The starting design was a nanobody against a bacterial UspA domain-containing protein, lying across it with all three CDRs and part of its framework.

Target sequence: MALSKILVAYDGSQAGASALDLAADIAGTNPNVKVDVVNVVAIPMLTDEQLISFASVLELMERDAKELLGKAVDHLDEIGLENEVETFMLNGTDPAIEISKLADQDSYDMVVIGSRGLGGIKGYLGSVGHKLLSICSKPVLVAK

Starting nanobody: EVQLVESGGGLVQAGGSLRLSCVASGIDLSSDTLAWYRQPPGNERDWVATIYKENGFYADSVKGRFTVSRDNAKNTLYLQMNSLEPEDTATYYCWDVDDFIWGQGTLVTVSS

All structures and outcomes here were computed, and none was measured at the bench. Residues are numbered sequentially along each chain, not by an antibody scheme.

In CDR1, Asp32 formed a salt bridge with target Arg116. CDR2 lay along a target helix, with Thr50 against its Phe54, Phe57 against its Val57, and Tyr52 and Lys53 engaging its Asp64. Trp95 and Val97 of CDR3, with framework Tyr37, Trp47 and Trp102, covered the target stretch from Ala42 to Leu46, while binder Asp99 and Phe100 reached target Ser127 and Thr93. Each mutant was made from the best design so far, called the parent.

## Mutant 1: Y52F, F57Y, D96Y

Together, Y52F, F57Y and D96Y ranked lower than the starting design and were dropped. In the parent, Tyr52 rested against target Leu60 and Met61 and hydrogen-bonded to Asp64, Phe57 touched target Val57, and Asp96 had no lasting partner. The mutant could not be placed reliably. Phenylalanine lacks tyrosine's hydrogen-bonding hydroxyl, but any of the changes could have been responsible.

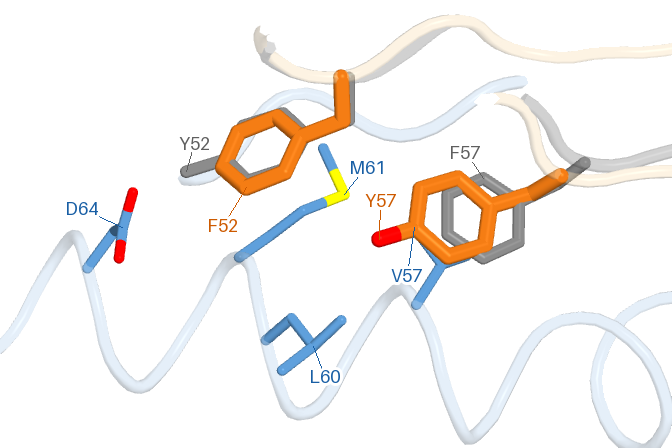
Y52F and F57Y near target Val57, Leu60, Met61 and Asp64, with old side chains gray, new ones orange and target residues blue. These views use one predicted model apiece and draw its polar contacts as dashes; the text goes by what most predictions agree on, which may be fewer bonds.

## Mutant 2: Y52M

Y52M alone was predicted to impair binding severely, and Tyr52 stayed. Again the binding geometry was uncertain. Methionine has neither a ring to lay against target Leu60 and Met61 nor a hydroxyl for target Asp64, which suggests that this combination mattered.

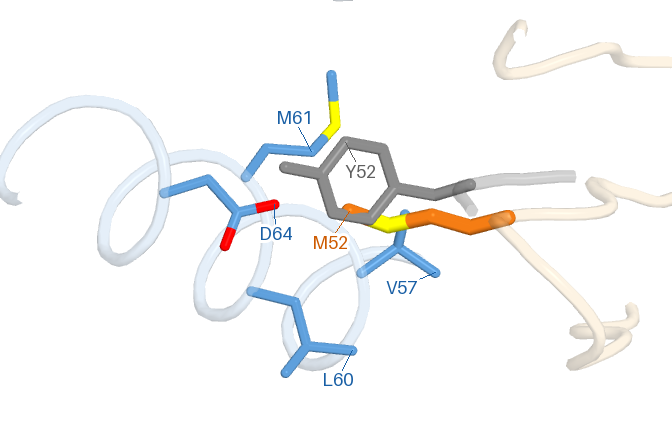
Y52M beside target Val57, Leu60, Met61 and Asp64.

## Mutant 3: F100M

The CDR3 mutant F100M ranked higher and became the parent. Phenylalanine had leaned on target Thr93, whereas methionine lay against target Asp94, and binder Asp28 gained contact with target Leu118. A flexible side chain may have followed this loop better than a rigid ring.

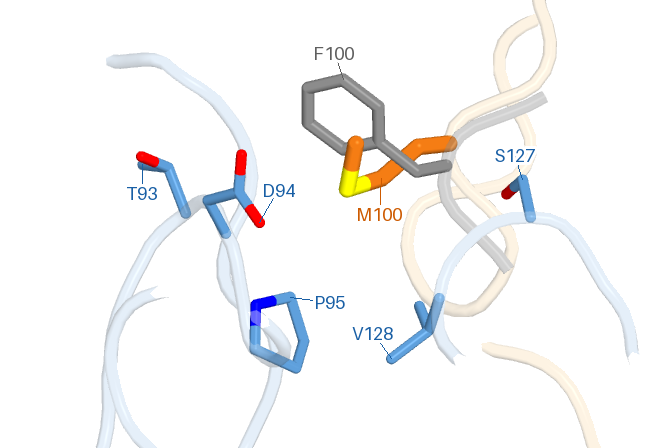
F100M with target Thr93, Asp94, Pro95 and Ser127.

## Mutant 4: S31R

S31R, in CDR1, left the ranking about the same and was not adopted. Serine had made no consistent contact, while arginine hydrogen-bonded to the backbone of target Gly12, and binder Ile27 met target Tyr124. The added contacts brought no evident advantage.

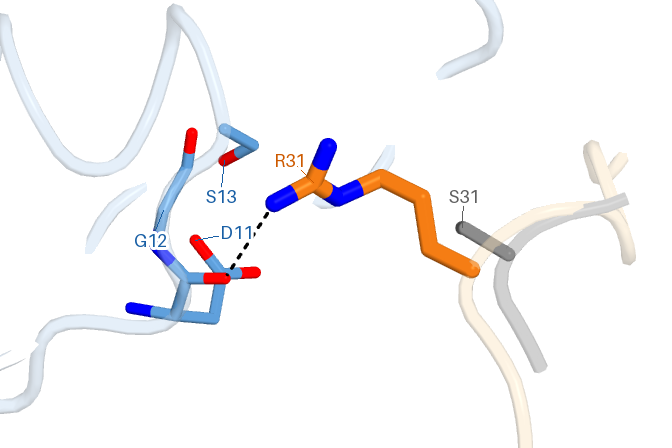
S31R near target Asp11, Gly12 and Ser13.

## Mutant 5: M100Q

With M100Q, predicted binding was essentially unchanged, so methionine remained. Glutamine exchanged the contact with target Asp94 for a hydrogen bond to the backbone of target Thr93 and contact with neighbouring Pro95. The site seemed to accept a flexible chain of this length, polar or not.

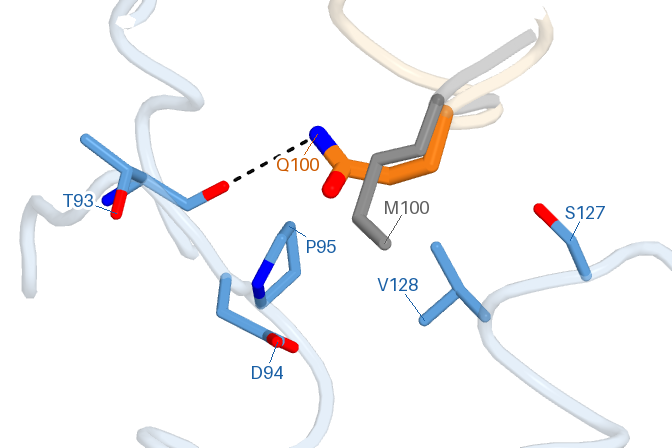
M100Q alongside target Thr93, Asp94 and Pro95.

## Mutant 6: D32W

D32W ranked below the parent and was discarded. The salt bridge from CDR1 to target Arg116 disappeared, tryptophan found no stable partner, and binder Ile27 also lost touch with that arginine. Bulk was apparently no substitute for negative charge.

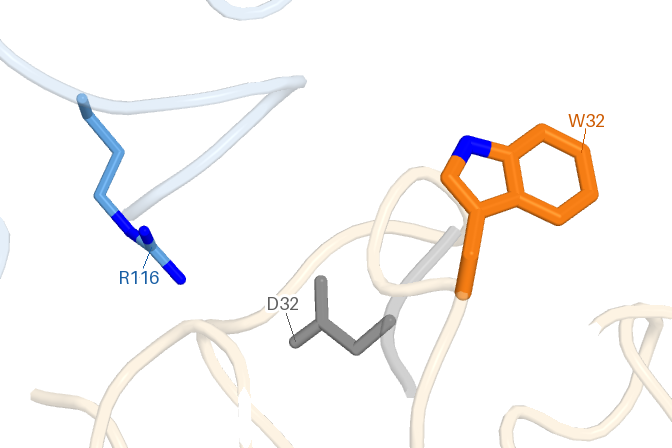
D32W next to target Arg116.

## Mutant 7: D99F

In CDR3, D99F was predicted to impair binding and was not kept. Phenylalanine retained the hydrogen bond from its own backbone to target Ser127 and touched target Gly126, but aspartate's bond to the serine's backbone was gone. Binder Ile27 and Asp28 also lost their packing against target Arg116 and Leu118. The ring probably could not replace a hydrogen-bond acceptor here.

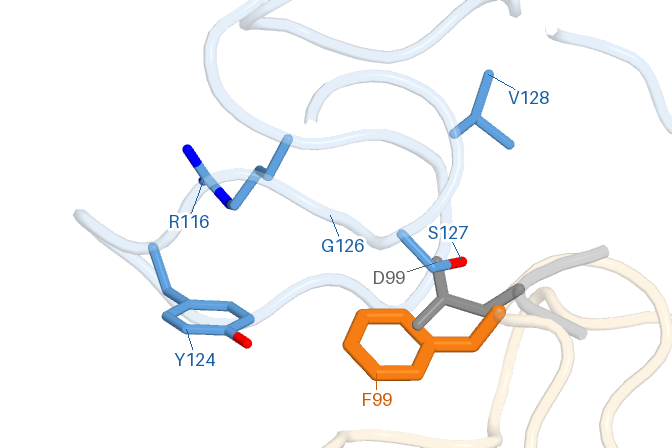
D99F among target Arg116, Gly126 and Ser127.

## Mutant 8: S31R, F57D, D99E

Combining S31R, F57D and D99E was predicted to improve binding, and all three were carried forward. Glu99 kept aspartate's hydrogen bonds to target Ser127, bonded to its side chain and formed a salt bridge with target Arg116, plausibly thanks to its longer reach. Asp57 touched target Phe54 as well as Val57, while Arg31 only grazed target Leu118. Binder Asn55 met target Leu60, and binder Asp28 left target Leu118. No single change could be given the credit.

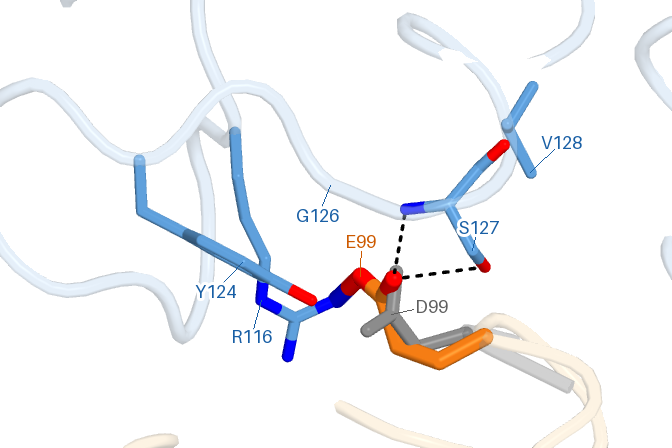
D99E with target Arg116, Tyr124 and Ser127.

## Mutant 9: D32N, D57F, M100G

The mutant carrying D32N, D57F and M100G ranked far lower and was dropped. Neutral Asn32 lost the salt bridge to target Arg116, and binder Ile27 and Asp28 let go of that residue too. Phe57 kept target Val57 but not Phe54, and Gly100 had no side chain to reach target Asp94. All three CDRs lost contacts at once, so the effects could not be separated.

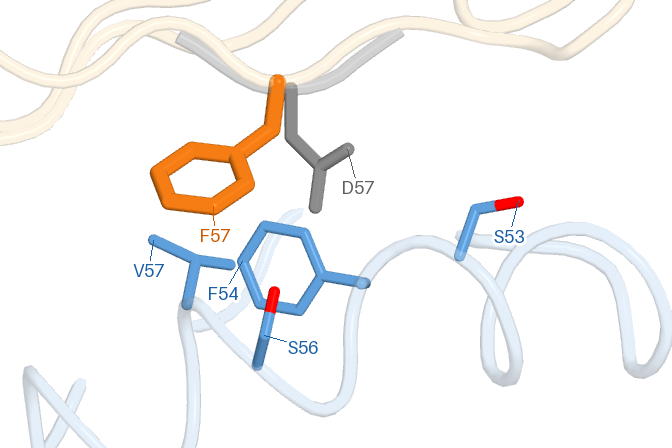
D57F beside target Ser53, Phe54, Ser56 and Val57.

## Mutant 10: R31I

R31I lowered the ranking, and Arg31 stayed. Arginine had merely brushed target Leu118, and isoleucine made no persistent contact. So small a difference in contacts did not explain the result.

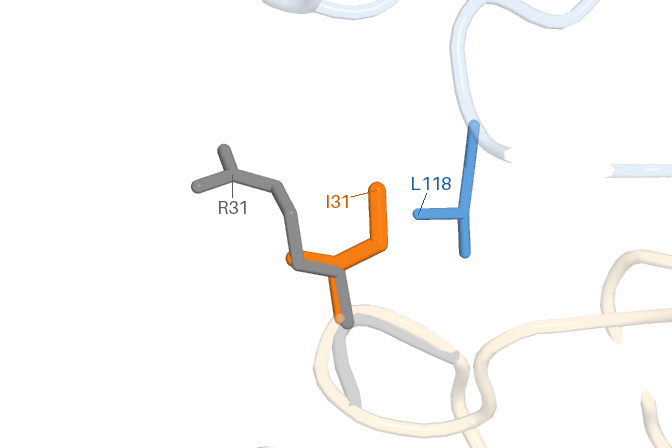
R31I near target Leu118.

## Mutant 11: T33I

Predicted binding was impaired by T33I, which was set aside. Threonine had only skimmed target Met61, while isoleucine pressed against both it and target Ala42. However, binder Ile27 lost target Arg116 and binder Trp95 lost target Met45. The larger CDR1 side chain may have gained local packing by displacing other parts of the interface.

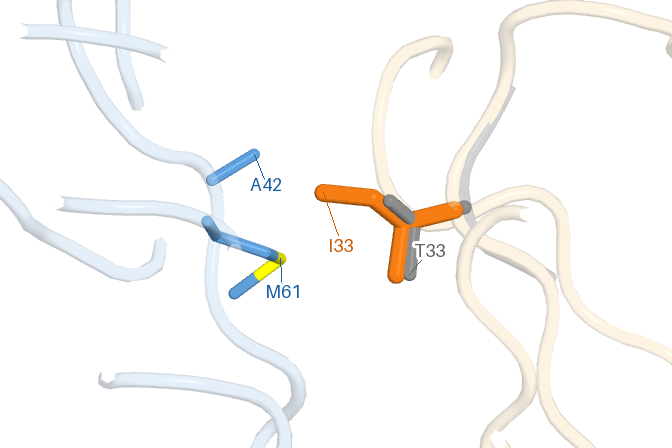
T33I with target Ala42 and Met61.

## Mutant 12: I27Y

I27Y ranked about level with the parent, which was retained. Isoleucine had lain against target Arg116 and Tyr124, and tyrosine settled on target Leu118 and Gly119 instead. This looked like an even trade for CDR1 along one target loop.

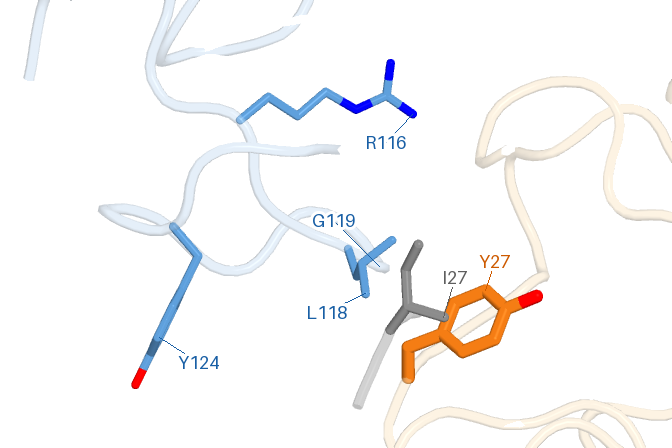
I27Y among target Arg116, Leu118, Gly119 and Tyr124.

## Mutant 13: R31S, D57F, M100F

R31S, D57F and M100F together were predicted to impair binding greatly, and the parent stood. Ser31 lost the faint contact with target Leu118, Phe57 lost target Phe54, and Phe100 returned from target Asp94 to Thr93. Binder Asn55 also left target Leu60. These reversions left only D99E, so Glu99 alone could not sustain the parent's rank, although the cost of each reversion was not isolated.

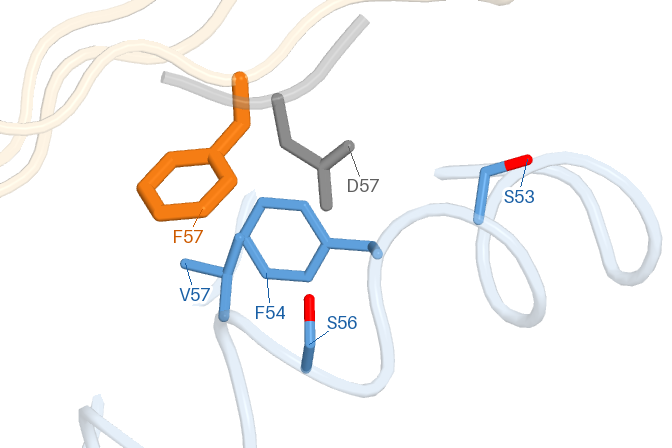
D57F with target Ser53, Phe54, Ser56 and Val57.

## Mutant 14: E99N

E99N ranked lower, so glutamate was kept. Asparagine still bonded to target Ser127 through its backbone and found the backbone of target Gly119, but gave up the other bonds to the serine and the salt bridge to target Arg116. Binder Ile27 and Asp28 lost that arginine as well. Gains elsewhere, such as binder Thr33 meeting target Met61, seemingly could not offset a shorter, uncharged side chain.

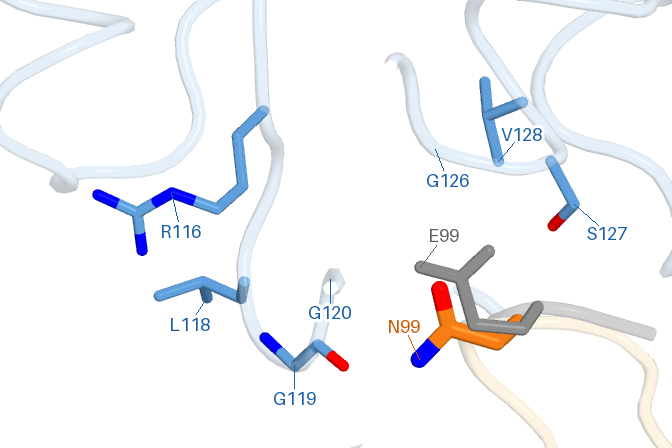
E99N near target Arg116, Gly119 and Ser127.

## Mutant 15: D32I

D32I fell far below the parent and was discarded. In place of the salt bridge to target Arg116, isoleucine made only glancing contact with target Gly119. Binder Ile27 and Asp28 again lost the arginine, although the framework gained some packing. As with tryptophan, the likely reading was that Asp32's charge helped hold CDR1 against the target.

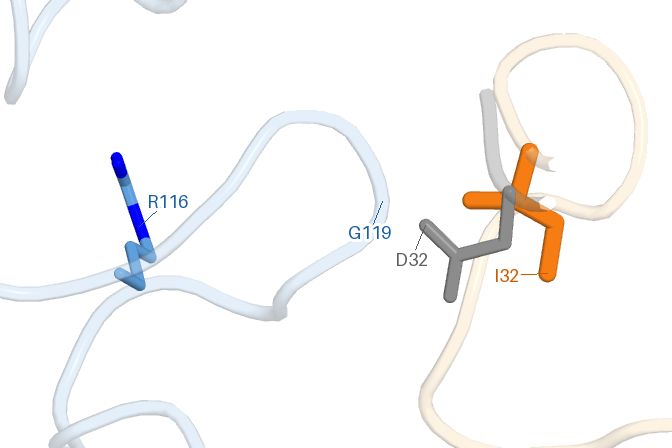
D32I beside target Arg116 and Gly119.

## Mutant 16: N55V

In CDR2, N55V was predicted to improve binding and gave the new parent. Asparagine had touched only target Leu60, whereas valine contacted target Ser56, Val57 and Leu60. Binder Thr33, Lys53 and Asp57 also gained contact with target Met61, Leu60 and Ser53, respectively. A compact nonpolar side chain probably suited this largely hydrophobic helix face.

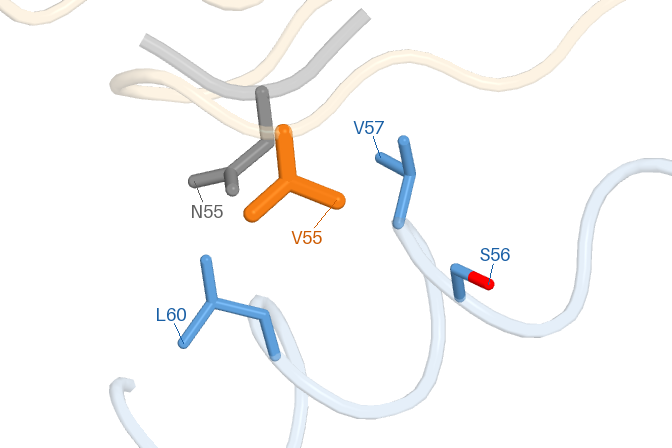
N55V with target Ser56, Val57 and Leu60.

## Mutant 17: I27Y, T50M, M100S

The combination of I27Y, T50M and M100S ranked lower and was not kept. Tyr27 stayed on target Arg116 but swapped target Leu118 for Tyr124, Met50 added target Val57, and the short Ser100 lost target Asp94. Framework Tyr37, Asp46 and Trp47 also shed contacts. I27Y had been neutral in an earlier parent, which cast suspicion on the other two changes without settling the matter.

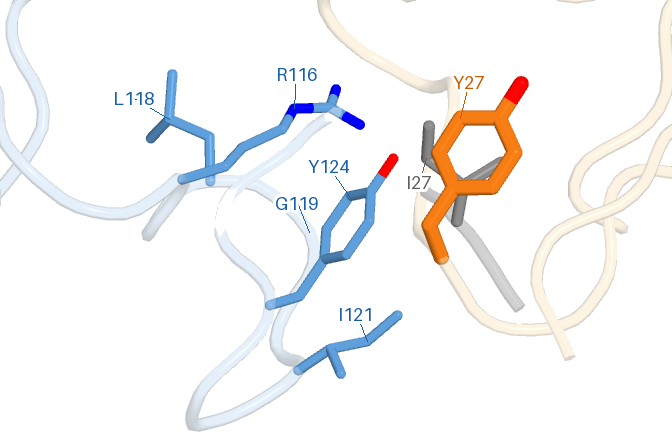
I27Y near target Arg116, Leu118 and Tyr124.

## Mutant 18: T50G

T50G made no clear difference to predicted binding, and threonine remained. It had sat against target Pro44 and Phe54, while glycine scarcely reached target Phe54 and Val57. Binder Tyr37 and Trp95 also lost packing against target Met45. The contacts did not explain why these losses were tolerated.

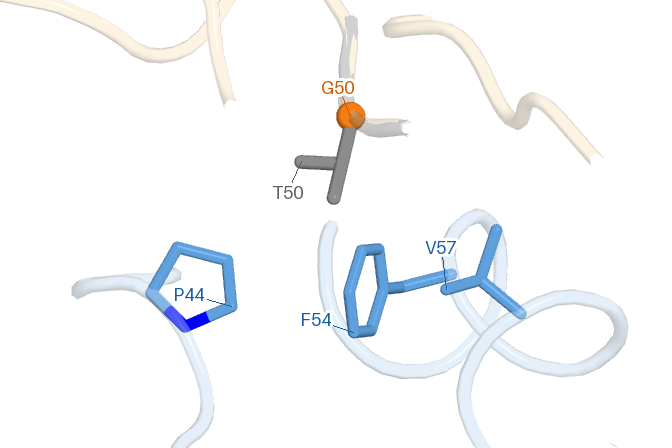
T50G beside target Pro44, Phe54 and Val57.

## The final design and the target's preferences

The best design was mutant 16, which carried S31R, N55V, F57D, D99E and F100M. It ranked far higher than the start, and its interface was predicted with confidence.

Final nanobody: EVQLVESGGGLVQAGGSLRLSCVASGIDLSRDTLAWYRQPPGNERDWVATIYKEVGDYADSVKGRFTVSRDNAKNTLYLQMNSLEPEDTATYYCWDVDEMIWGQGTLVTVSS

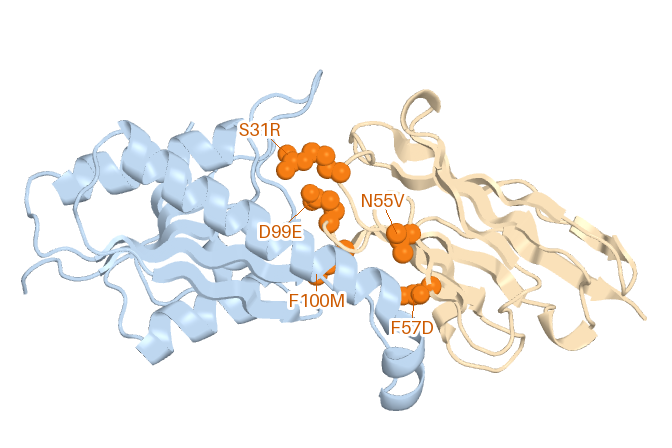
The whole final complex, with the target pale blue, the binder pale orange and side chains that differ from the start as orange spheres.

The predictions favored acidic side chains around target Arg116: aspartate at binder position 32 and glutamate at 99, which also hydrogen-bonded to target Tyr124 and Ser127. Along the target helix, they favored Tyr52, pairing a ring with a hydroxyl for target Asp64, and a small hydrophobic residue such as valine at 55. Binder Asp57, never tested alone, ended up hydrogen-bonded to the backbone of target Ala55, Ser56 and Val57. Position 100 did best with flexible methionine or glutamine. Binder Val97 and the surrounding aromatics covered target Ala42 to Leu46 but were never varied.

The predictions argued against removing the charge at binder positions 32 or 99, replacing Tyr52, or placing isoleucine at 31 or 33, whereas positions 27 and 50 tolerated the single changes tried. Extra local packing was generally not favored when it came at the expense of the grip on target Arg116.